# Editing a nanobody against a VOC family protein

The target, a VOC family protein from Alphaproteobacteria: MDIINHIEIGVADVAASRRFYEAVLAPLGLSLVVSVDPARTARGTPRYGFGRDGYPVFWIHGEEDTGRPIHVAFTAVTRAQVDAVHAAALATGGTDTGAPGIRERYHPRYYAAFVLDPDGNNLEAVCQSA

The starting nanobody, numbered sequentially along its chain: EVQLVESGGGVVQPGGSLRLSCAASGFAISKGFMYWYRQAAGIERELIARITRFGPLYYVDSVKGRFTISRDNSENTMYLQMNSLRAEDTGLYYCAKRDIIEGGGYTLIWGQGTLVTVSS

All structures and binding outcomes here were computed predictions, not measurements.

## Round 1: I100M

After I100M, the predicted affinity was far lower than that of the starting design. In CDR3, I100 had only grazed target T95, D96, T97 and L116, and the methionine variant could not be placed reliably. Such light contacts did not explain so large a loss.

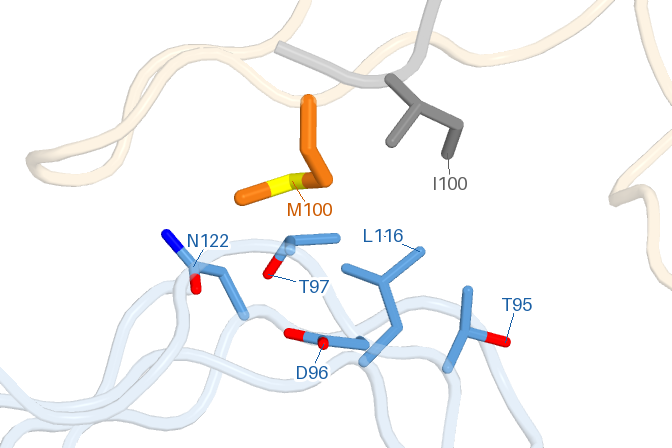
I100M near target T95, D96, T97 and L116, with the old side chain gray, the new one orange and target residues blue. In every panel, a dashed line is a polar contact in that particular model; the description keeps to bonds found in a majority of the models.

## Round 2: R98Y

R98Y in the binder's CDR3 was expected to lower affinity. R98 had rested against target L116 and hydrogen-bonded to the backbone of target G120. The tyrosine variant had no dependable pose; a rigid ring probably could not reproduce both contacts.

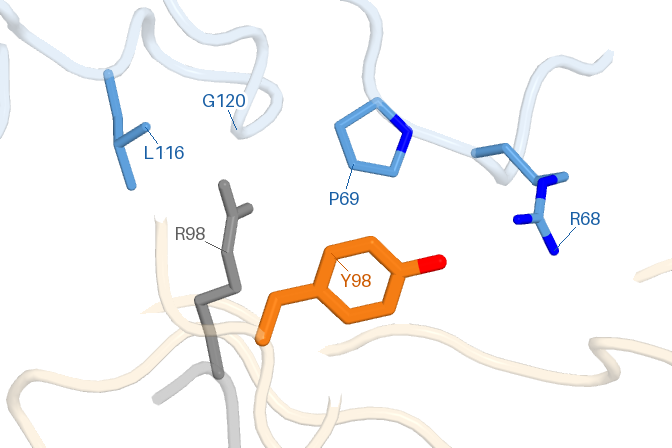
R98Y beside target R68, P69, L116 and G120.

## Round 3: E102R

Set against the starting design, still the best so far, the E102R variant was far inferior in predicted binding. E102 in CDR3 had formed a salt bridge with target R103. Reversing the charge left the binding mode unresolved, plausibly because attraction had become repulsion.

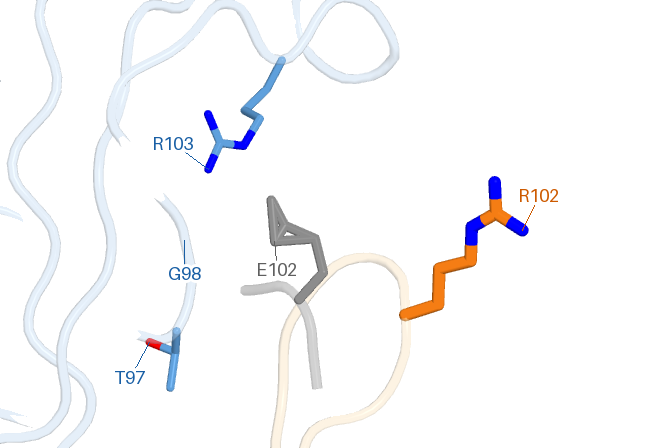
E102R laid onto the earlier design's pose, near target T97, G98 and R103.

## Round 4: P56I

P56I was expected to strengthen the complex and was carried forward. In CDR2, P56 had only brushed target A12, D13 and P118, whereas isoleucine settled against A12 and D13, suggesting that the larger hydrophobic side chain filled spare room. Elsewhere, binder Y58 gained contact with target G67, and binder D61 no longer sat near the like charge of target D65.

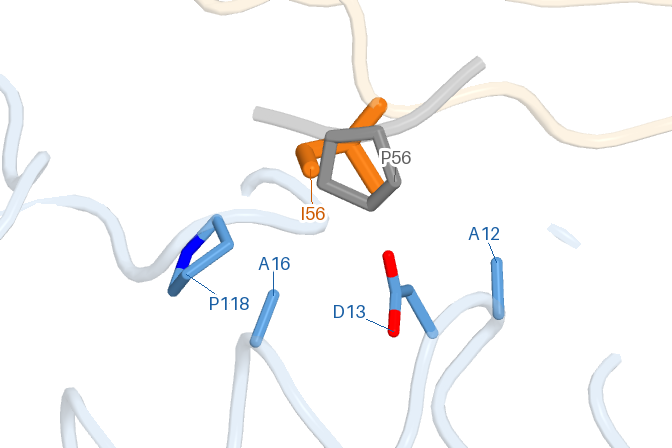
P56I with target A12, D13, A16 and P118.

## Round 5: E102D

After E102D, the modelled affinity was about the same as that of the P56I design, so glutamate stayed. The shorter acid preserved the salt bridge to target R103, suggesting that charge mattered more than reach. Target T97 also gained packing from binder I100 and hydrogen bonds from the backbones of binder I101 and G104, without evident net benefit.

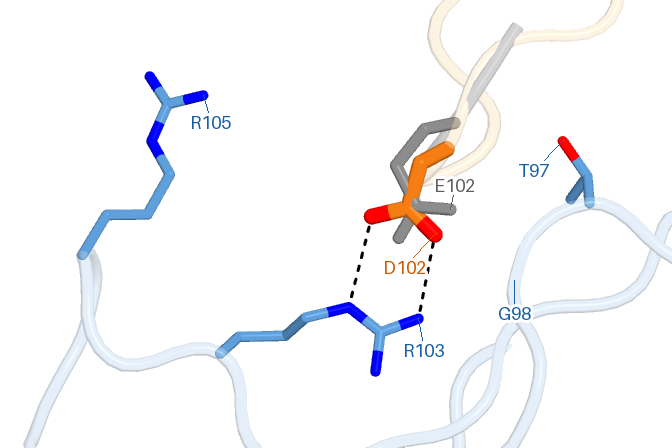
E102D near target T97, G98, R103 and R105.

## Round 6: G103F

G103F in the binder was expected to lower affinity sharply and was dropped. The backbone of this CDR3 glycine had hydrogen-bonded to the backbone of target T97 and to target N122. No reliable complex emerged with phenylalanine, probably because so close an approach left no room for a ring.

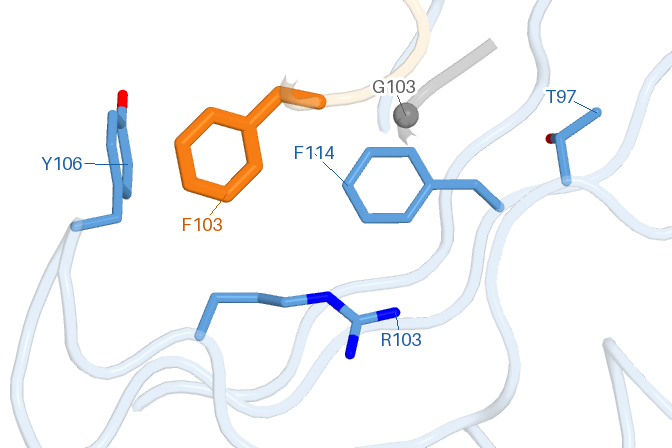
G103F among target T97, R103, Y106 and F114.

## Round 7: Y58R

Compared with the best design so far, the Y58R variant had inferior computed binding and was set aside. Y58 in CDR2 had lain along target D65, T66 and G67, hydrogen-bonding to the T66 backbone. Arginine contacted target E64 instead. Despite the nearby acids, this loop seemed to suit a flat ring better than a positive charge.

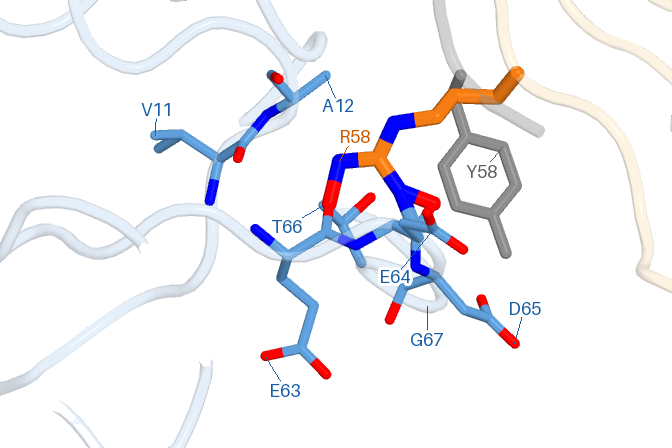
Y58R alongside target E64, D65, T66 and G67.

## Round 8: R98P

R98P was expected to weaken the complex greatly and was not kept. The variant's placement was uncertain. Like tyrosine, proline presumably could not replace arginine's contacts with target L116 and G120, and its constraint on the CDR3 backbone may have added to the cost.

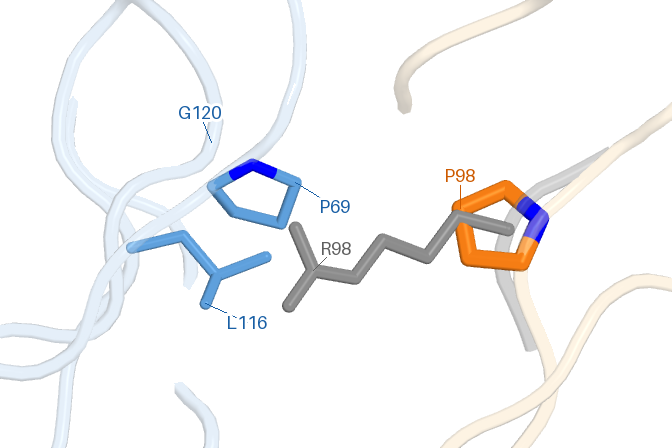
R98P overlaid on the earlier design's pose, with target P69, L116 and G120.

## Round 9: F33V

After F33V, the predicted affinity was much lower, so phenylalanine remained. F33 in CDR1 had pressed against target L116 and G120. The valine variant found no convincing pose, perhaps because its side chain, although hydrophobic, was too short to reach that patch.

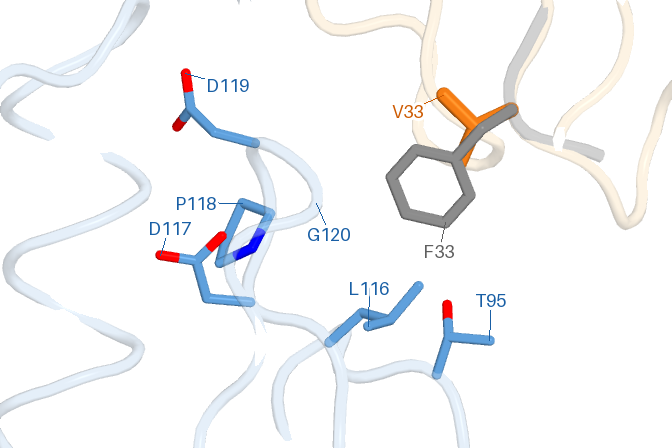
F33V laid onto the earlier design's pose, near target T95, L116 and G120.

## Round 10: G103V

G103V in the binder was expected to reduce affinity severely and was discarded. Glycine's hydrogen bonds to target T97 and N122 again gave way to an unresolved complex. Together with G103F, this suggested that even a modest side chain crowded the target or disturbed the loop's shape.

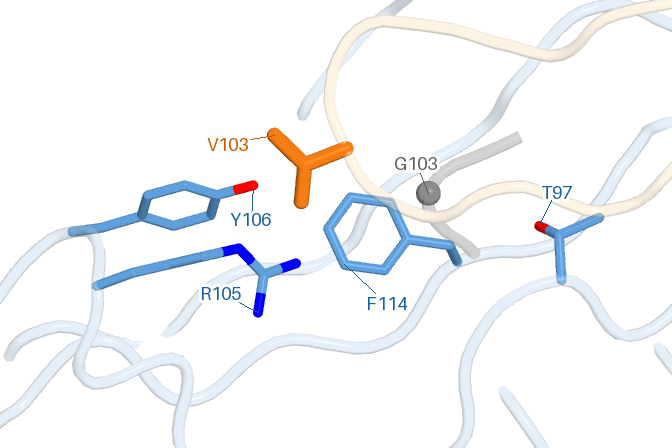
G103V with target T97, R105, Y106 and F114.

## Round 11: R50Q

Against the best design so far, the R50Q variant was inferior in modelled binding and was not retained. R50 in CDR2 had made a salt bridge with target D119, which glutamine scarcely reached. A shorter, neutral amide was apparently a poor substitute for the positive charge.

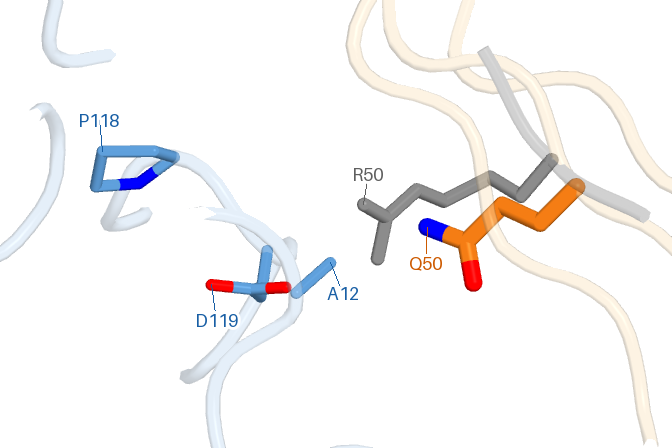
R50Q beside target A12, P118 and D119.

## Round 12: R50F

R50F was expected to weaken the complex drastically, and arginine stayed. The variant could not be positioned with confidence. Phenylalanine offered target D119 neither a charge nor a polar group, which may explain why it fared worse than glutamine.

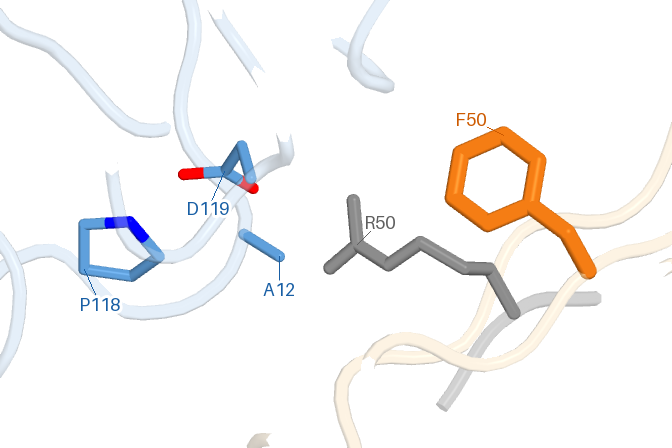
R50F beside target A12, P118 and D119.

## Round 13: E102L

After E102L, the computed affinity was far lower, and the edit was dropped. Leucine could not form the salt bridge to target R103, and no trustworthy pose emerged. With aspartate tolerated and both arginine and leucine costly, the position appeared to need a negative charge.

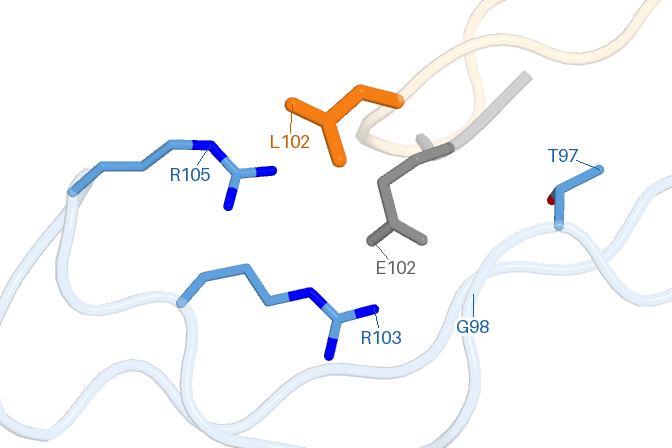
E102L overlaid on the earlier design's pose, near target T97, G98, R103 and R105.

## Round 14: F54V

F54V in the binder was expected to raise affinity, and it joined P56I in the best design so far. F54 in CDR2 had leaned on target G93, while valine only skimmed target P118. The contacts did not explain the gain, though the bulky ring may have been an awkward fit.

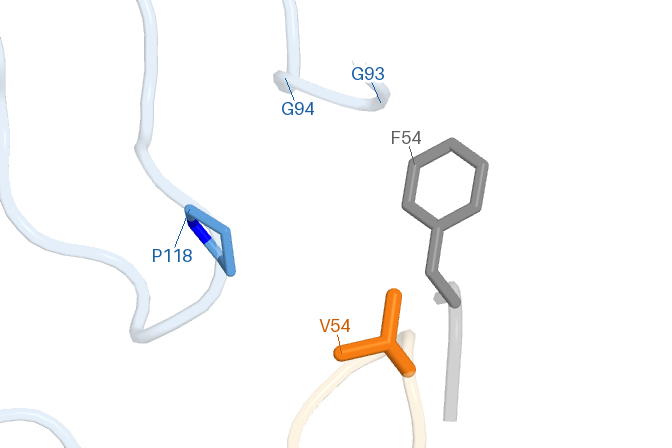
F54V with target G93, G94 and P118.

## Round 15: I101Y

Set against the P56I+F54V design, the I101Y variant was essentially indistinguishable in predicted binding and was not adopted. Both residues at this CDR3 position made only glancing contact with target T97, although binder I100 gained packing against it. The side chain at 101 probably contributed little to the interface.

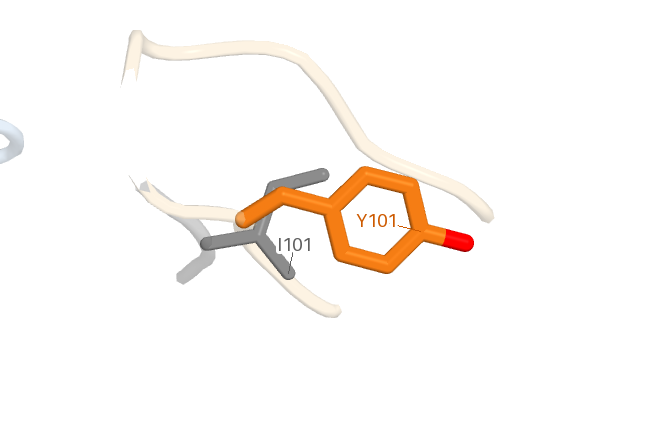
I101Y, with no target residue close enough to be drawn.

## Round 16: F33Y

F33Y was expected to weaken the complex greatly and was rejected. It added only a hydroxyl to the ring that had met target L116 and G120, yet the variant could not be placed reliably. Taken with F33V, this suggested a snug, nonpolar site that needed the ring's reach but could not accommodate a polar tip.

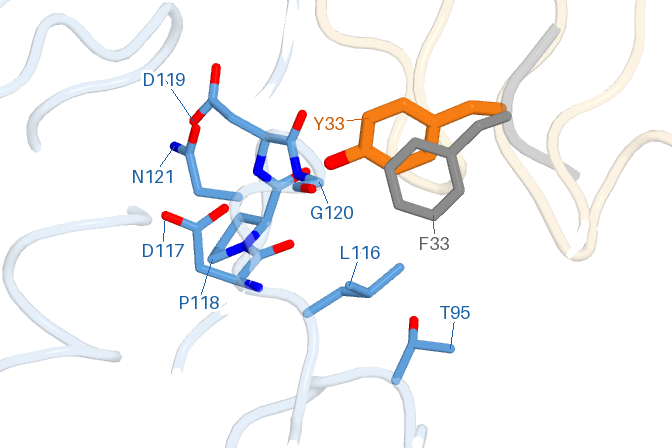
F33Y laid onto the earlier design's pose, near target T95, L116, D119 and G120.

## Round 17: R53P

After R53P, the predicted affinity was higher, and the edit was kept. R53 in CDR2 had hydrogen-bonded to target T95, which proline only brushed. Losing that bond did not account for an improvement; proline may instead have steadied the loop in a favorable shape.

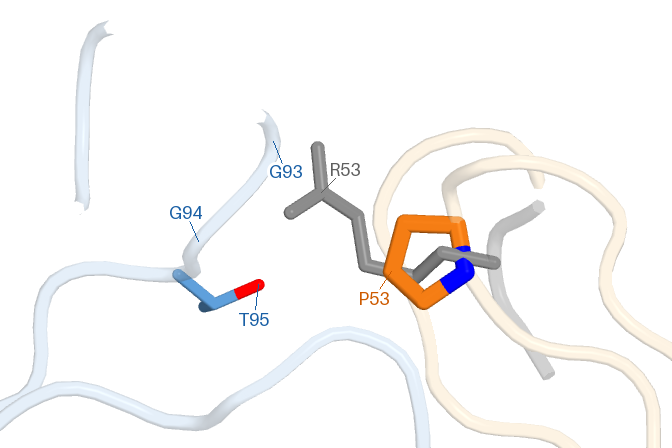
R53P near target G93, G94 and T95.

## The final design

The best design overall carried R53P+F54V+P56I, all in CDR2. It was predicted to bind far better than the start, with moderate confidence in the modelled interface.

Its sequence: EVQLVESGGGVVQPGGSLRLSCAASGFAISKGFMYWYRQAAGIERELIARITPVGILYYVDSVKGRFTISRDNSENTMYLQMNSLRAEDTGLYYCAKRDIIEGGGYTLIWGQGTLVTVSS

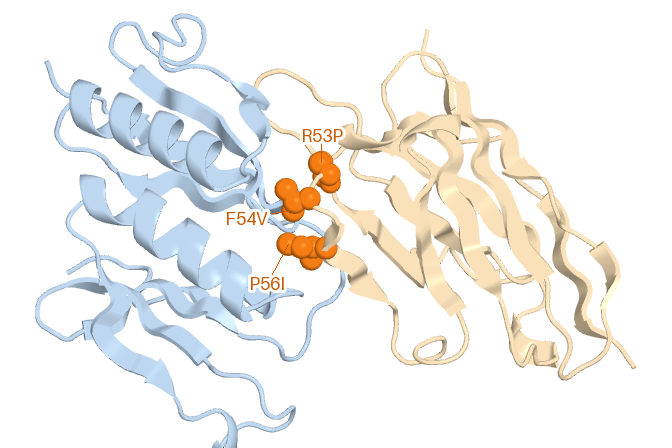
The whole final complex, with the target pale blue, the binder pale orange and the side chains that differ from the start as orange spheres.

## What this target wants from a binder

The predictions favored two charge pairs: an acid at binder 102, either E or D, facing target R103, and arginine at binder 50 facing target D119. Around target L116 and G120, they favored phenylalanine at binder 33 and arginine at 98. Binder G103 let the backbone bond to target T97 and N122, while binder Y58 covered the target loop from D65 to G67.

In CDR2, the predictions preferred isoleucine to proline at 56, valine to phenylalanine at 54 and proline to arginine at 53, though only the first had a clear basis in added contact. In CDR3, isoleucine was much preferred to methionine at 100, while 101 accepted either isoleucine or tyrosine.

By these predictions, the binder edits to avoid were removing the charge at 50 or 102, adding bulk at 103, replacing R98 with tyrosine or proline, trading the ring at 58 for arginine, and either shrinking F33 or giving it a hydroxyl.